# Nanobody variants against a bacterial YdhG-like protein

An arginine stood out on the target, a bacterial YdhG-like domain-containing protein. It followed a lysine and a phenylalanine in a loop, and the starting nanobody met it with both acidic and aromatic side chains. All structures and outcomes here were computed rather than measured, and real binding may differ.

Target sequence: MKKSNDEKVQYFLDEIKIKNEGQFKILQKLRELVFKAHPKTIERIMYGGIMFSLSEDFGGIFLSKNHISFEFGKGFLLKDTKKLLEGTGKFRRHLKLFSIEDIKNKDVDFYIKQIG

Starting nanobody: QWQLVESGGGLVQAGGSLRLSCTASGFALSEVDSGWYRQTAGNEREWVAWISYEGYTEYADSVKGRFTISRDNAKNTVYLQMNSLKPEDTAVYYCAAELFDRSYGGFTEYWGQGTPVTVSS

Predicted structure:
Amino acid sequence: MKKSNDEKVQYFLDEIKIKNEGQFKILQKLRELVFKAHPKTIERIMYGGIMFSLSEDFGGIFLSKNHISFEFGKGFLLKDTKKLLEGTGKFRRHLKLFSIEDIKNKDVDFYIKQIG
Amino acid sequence: QWQLVESGGGLVQAGGSLRLSCTASGFALSEVDSGWYRQTAGNEREWVAWISYEGYTEYADSVKGRFTISRDNAKNTVYLQMNSLKPEDTAVYYCAAELFDRSYGGFTEYWGQGTPVTVSS
């Protein structure tokens, strides 16, 4: 699990580690998948979560009380053969993660690799 | 309580211009993606133009080169400048914004009441 180069993101991660270790582990695994697929990703705090960008913002990780959402800014362009993406708007789609097993069960890596 | 209020619709002759405005309250347009849809009777709402919170713009092919979206953060208002209007641009135009809903756990689109635009031949 790597630290963030962004001080505000690192502070956020440190707080979540103390408050909710389960969500912290999900956050770190998601960050690992993002940086593995897109090593030049820049991250920052936005909307109370972590926003990721390359040439532009492409998605992020946002916490709710009972789950974590991985948001895809242009999710409407992603292949969704398993029909796992949620979202009612024109562009944005997301996956809701209730446990670390959902990262695999909802194929998060499959969608992350399609960015770009 | 948030709100989106459109204005600037009306009757205009083909070839003319019109500027629509949408003022937001309860949230800042500088922090969200927003834009415009339009709808004719008996049809689904059609996406028209979009501006990201970063300021990047996108347009439907049918309006490229004729319509321009812009945002004034100080007035919390997004605009649609419509030039070279055609009768097929006749529709009710809806302002929309995508807000993150922590209860839902995702971004949800919210629309205003709409402003009718009629382009006469």

Numbering is sequential along each chain rather than by an antibody scheme, and every substitution was in the binder. Initially, binder D33, E98 and F107 surrounded that arginine, target R92. CDR2 reached target M46, D57, K74 and F91, while CDR3 lay against strand residues including target F62, S69 and H94.

1. With Y104E and G106T in CDR3, the mutant far outperformed the start in silico and became the working design. E104 formed a salt bridge with target K96, and its backbone hydrogen bond moved from that lysine to target H67. T106 took over the tyrosine's contact with target H94. Charge pairing and the new packing may both have helped, but they were not tested separately.

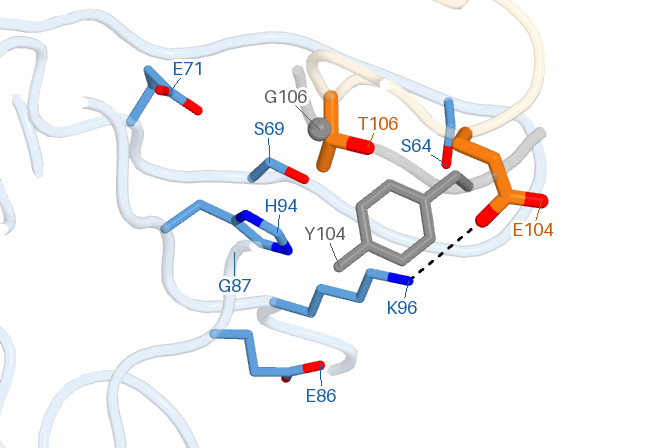
Y104E and G106T, with old side chains in gray, new ones in orange, and target residues including H94 and K96 in blue. Throughout, dashed lines are the polar contacts of just the one model drawn; the discussion ignores those that don't recur across predictions.

2. Y53W and E58L in CDR2 left predicted binding about the same, and the working design stood. The tryptophan exchanged contacts with target M46 and D57, including a hydrogen bond, for target Y47, M51 and R92. L58 still touched target F91 but lost F76. Gains and losses may have cancelled.

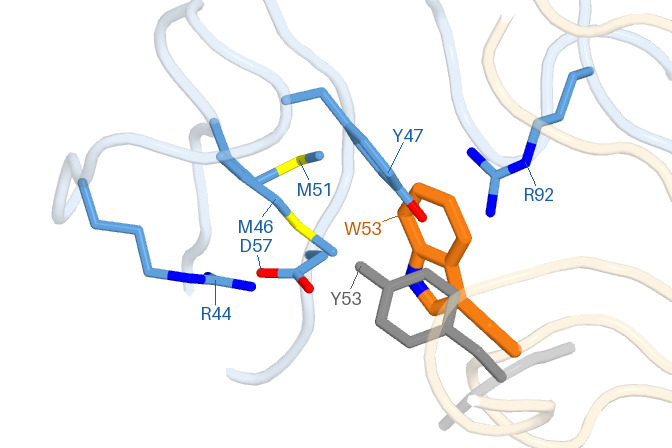
Y53W among target M46, Y47, M51, D57 and R92.

3. The CDR3 mutant T106N performed on a par with the working design in silico and was not retained. Asparagine stayed against target H94 and added a hydrogen bond to it, suggesting that either small polar side chain suited this spot.

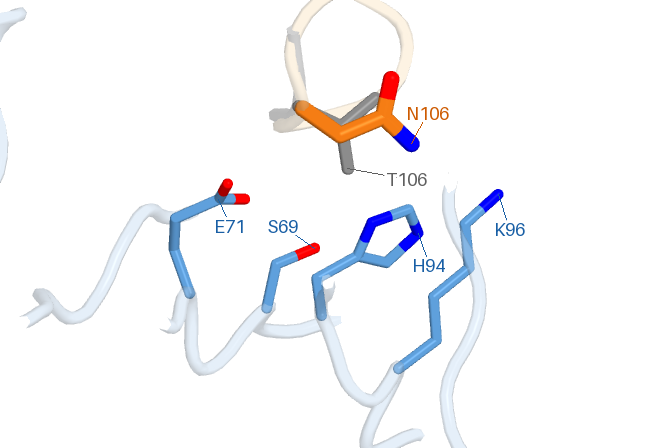
T106N near target S69, E71, H94 and K96.

4. F100V, in CDR3, was predicted to bind worse. The phenylalanine had touched target Y47 and F62, whereas valine reached only Y47. Binder F107 picked up the contact with F62, but that apparently did not make up for the shorter side chain.

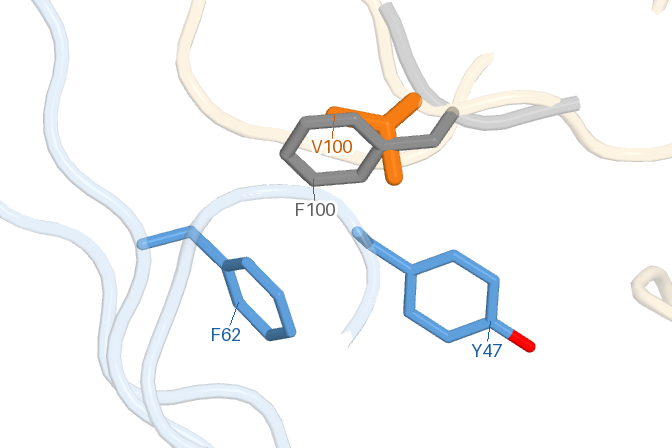
F100V beside target Y47 and F62.

5. Combining E58T in CDR2 with G105K in CDR3 gave a mutant that underperformed severely in silico. Previously, E58 had rested against target F76 and F91, and the G105 backbone had hydrogen-bonded to target S69. The mutant could not be placed reliably on the target, so crowding by the lysine remained a conjecture.

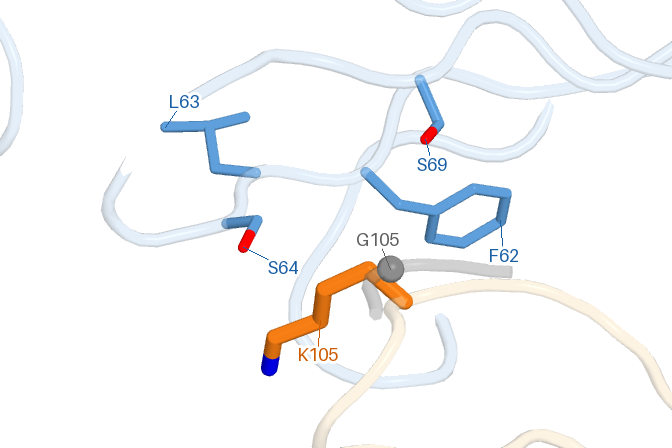
G105K with target F62, L63, S64 and S69.

6. F100L made little difference to predicted binding, and the working design kept its phenylalanine. Leucine preserved the contacts with target Y47 and F62, and binder F107 again reached F62. Set beside the valine result, this suggested that hydrophobic reach mattered more at position 100 than an aromatic ring.

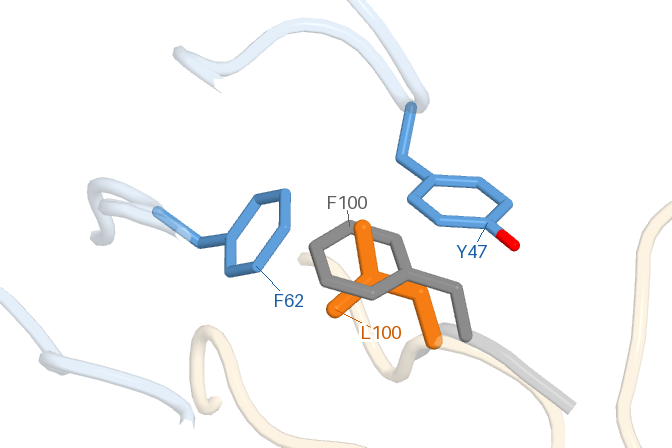
F100L beside target Y47 and F62.

7. The CDR3 pair R102I and G105D was predicted to bind far worse. R102 had hydrogen-bonded to the backbone of target Y47, and G105 to target S69, but no dependable complex emerged to show what replaced them. As in mutant 5, suspicion fell on losing the glycine, though neither mutant isolated it.

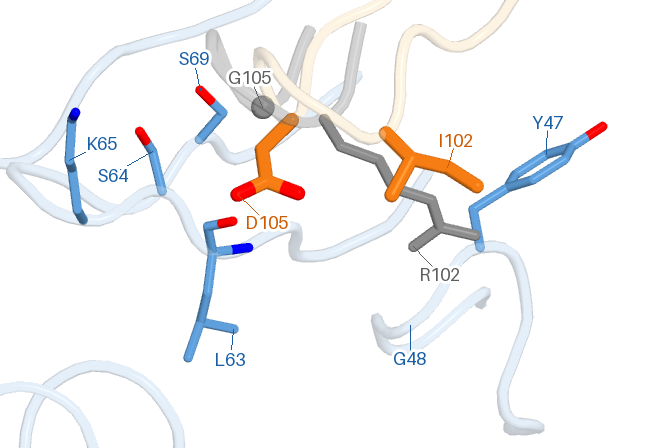
R102I and G105D with target Y47, S64 and S69.

8. E98D with G105L, both in CDR3, underperformed in silico. D98 turned a packing contact with target R92 into a salt bridge. L105 lay against target F62, L63, S64 and H67 but lacked the backbone bond to S69. CDR2 contacts also shifted, with binder E58 gaining a salt bridge to target K74 and binder W50 leaving target K90.

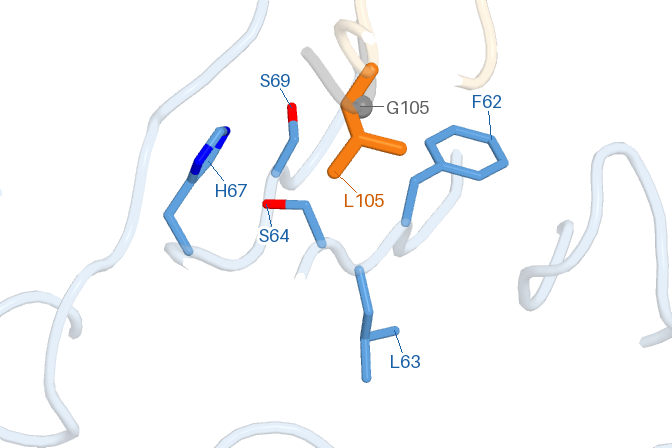
G105L amid target F62, L63, S64, H67 and S69.

9. On its own, G105L underperformed the working design by a wide margin in silico. Leucine touched the same target residues and this time kept the bond to S69, so local contacts did not explain the loss. Its bulk may have displaced the binder, since S52 and Y56 left target F91 and W50 left target K90. The milder loss in mutant 8 implied that E98D had helped there.

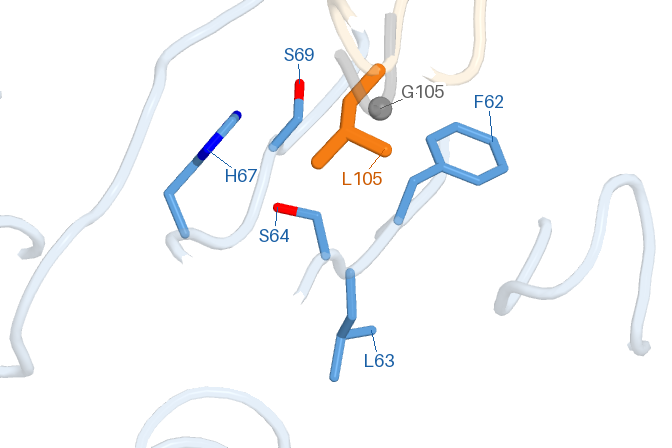
G105L alone, with target F62, L63, S64, H67 and S69.

10. R102P in CDR3 was predicted to bind better and joined the working design. The arginine's hydrogen bond to the backbone of target Y47 disappeared, and proline only grazed target L63 and S64. Contacts did not account for the gain; proline may have stiffened the loop in a suitable shape.

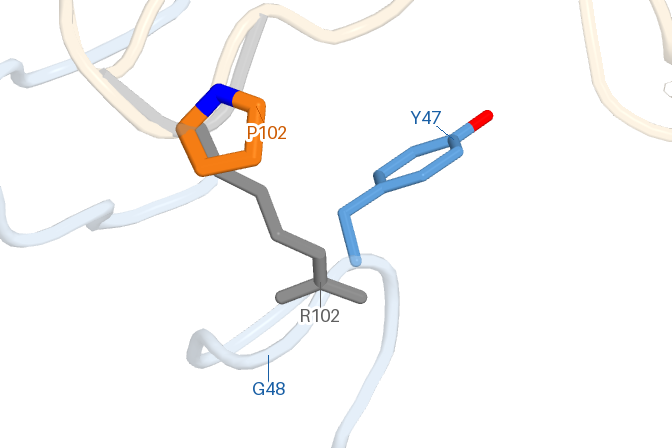
R102P near target Y47 and G48.

11. S52N and Y56S in CDR2 roughly matched the new working design in silico and were set aside. Both positions lost target F91, position 56 also lost target K74 and F76, and the replacements merely brushed target E56. New contacts from binder W47 to target F91 and binder E98 to target R92 may have compensated.

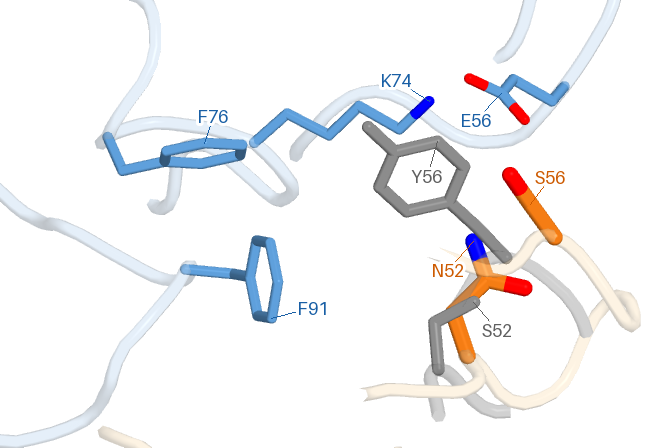
S52N and Y56S with target E56, K74, F76 and F91.

12. Predicted binding was far worse with E54A in CDR2 and F107G in CDR3. E54 had hydrogen-bonded to the backbone of target D57 despite nearby like charges, and F107 had nestled against target Y47, E71 and R92. Losing that ring was a plausible cause, but the mutant's placement was uncertain and the substitutions were not separated.

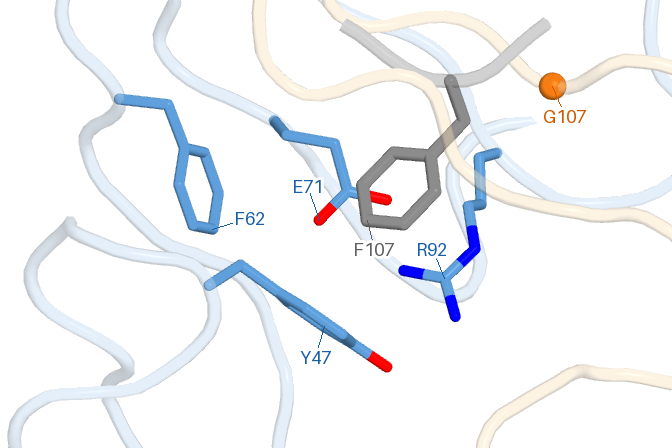
F107G with target Y47, F62, E71 and R92.

13. A mutant carrying E31K in CDR1 and Y53V in CDR2 underperformed in silico. Position 31 lost its backbone hydrogen bond to target Y47. Valine gave up the tyrosine's packing with target M46 and D57 and its hydrogen bond to D57, and scarcely reached target R92. Either loss could have been responsible.

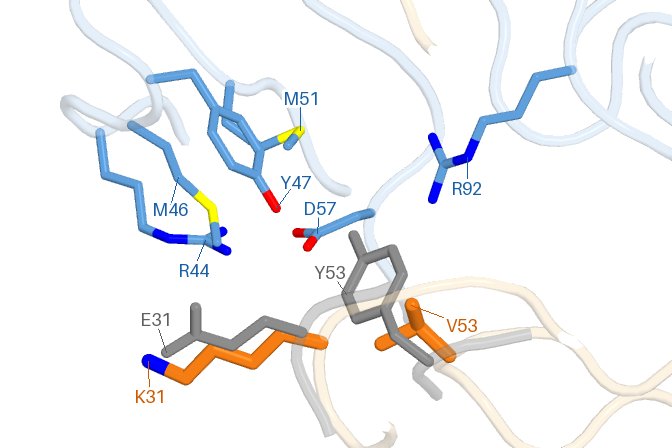
E31K and Y53V near target M46, Y47, D57 and R92.

14. D33Q in CDR1 together with W50V in CDR2 was predicted to bind worse. Neutral glutamine lost the salt bridge to target R92, while the smaller valine kept target F91 but not K90. Framework residues Y37 and W47 gained contacts with that target loop, apparently without making good the losses.

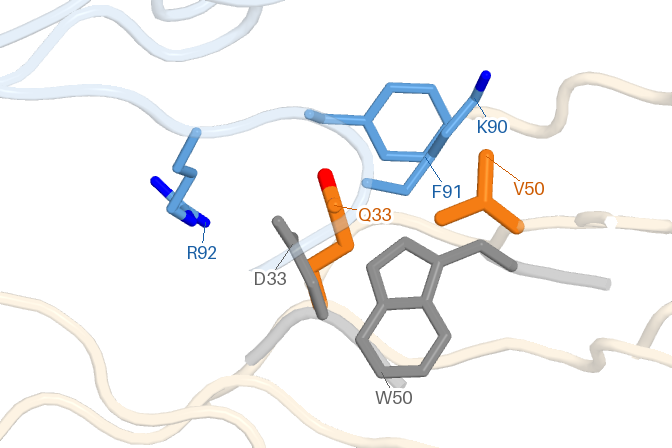
D33Q and W50V beside target K90, F91 and R92.

15. Pairing E54Y in CDR2 with F100Q in CDR3 made predicted binding far worse. Y54 lay against target E56 and K74, removing the like-charge approach but also the hydrogen bond to the backbone of target D57. Q100 kept target Y47 and lost F62, as valine had. This fitted a need for hydrophobic reach, although Y54 may have contributed.

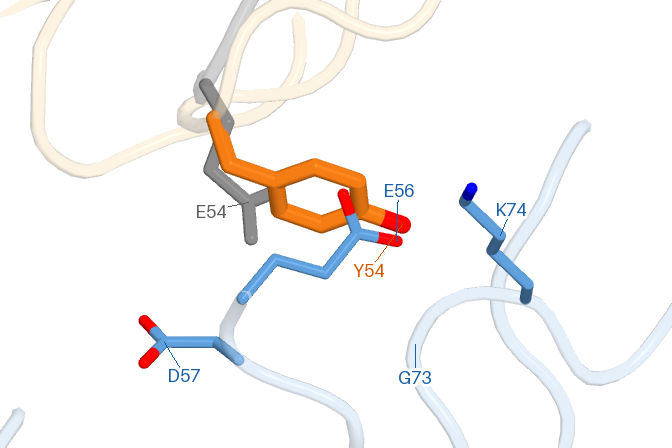
E54Y among target E56, D57, G73 and K74.

16. S52N in CDR2 and E98D in CDR3 together outperformed the working design in silico, and both were kept. N52 maintained the contact with target F91, and binder E54 gained packing against target D57. Where E98 had only skimmed target G89 and R92, D98 formed a salt bridge with the arginine. Mutants 8 and 9 pointed to aspartate as the likelier contributor, without excluding a role for N52.

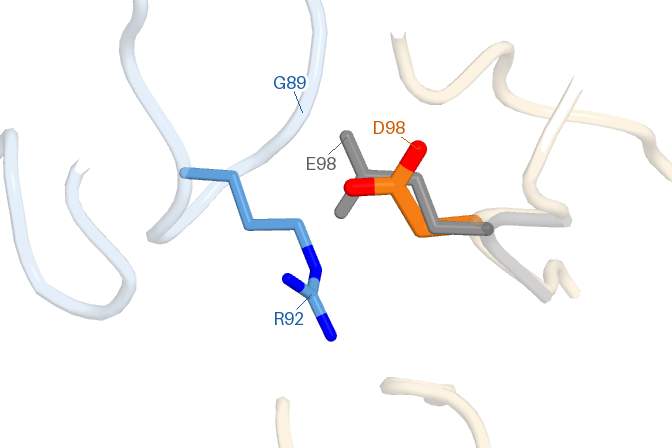
E98D near target G89 and R92.

The best design of the series carried S52N, E98D, R102P, Y104E and G106T. It far outperformed the start in silico, and its interface was predicted with confidence.

Final nanobody: QWQLVESGGGLVQAGGSLRLSCTASGFALSEVDSGWYRQTAGNEREWVAWINYEGYTEYADSVKGRFTISRDNAKNTVYLQMNSLKPEDTAVYYCAADLFDPSEGTFTEYWGQGTPVTVSS

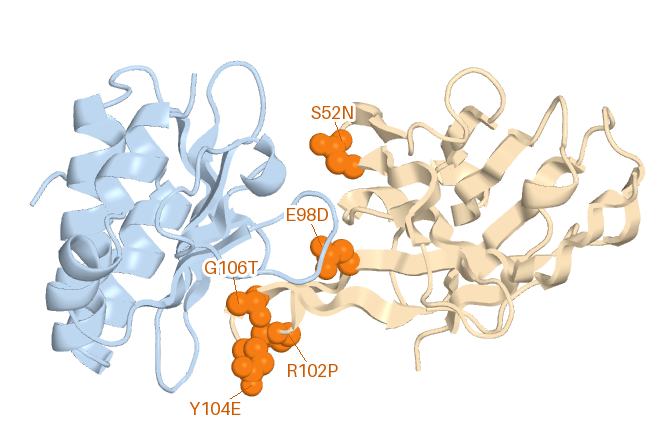
The final complex, with the target in pale blue, the binder in pale orange, and side chains differing from the start as orange spheres.

Overall, the predictions favored a binder that met target R92 with short acidic side chains at positions 33 and 98 and covered the neighboring surface with large hydrophobic ones. Position 100 did best with phenylalanine or leucine spanning target Y47 and F62. Binder W50, Y53 and F107 also appeared worth keeping, although the evidence for them, as for D33, came from paired substitutions.

Along the target's strands, the preferred CDR3 had proline at 102, glutamate at 104, glycine at 105, and threonine or asparagine at 106. The salt bridge from E104 to target K96 was absent from the final complex, while its backbone bond to target H67 persisted. Binder positions 52, 56 and 58 seemed more tolerant. The predictions argued against a short or polar residue at 100, against stripping the aromatic side chains around the target's K90–R92 loop, and most consistently against adding a side chain at 105, even one that made more contacts.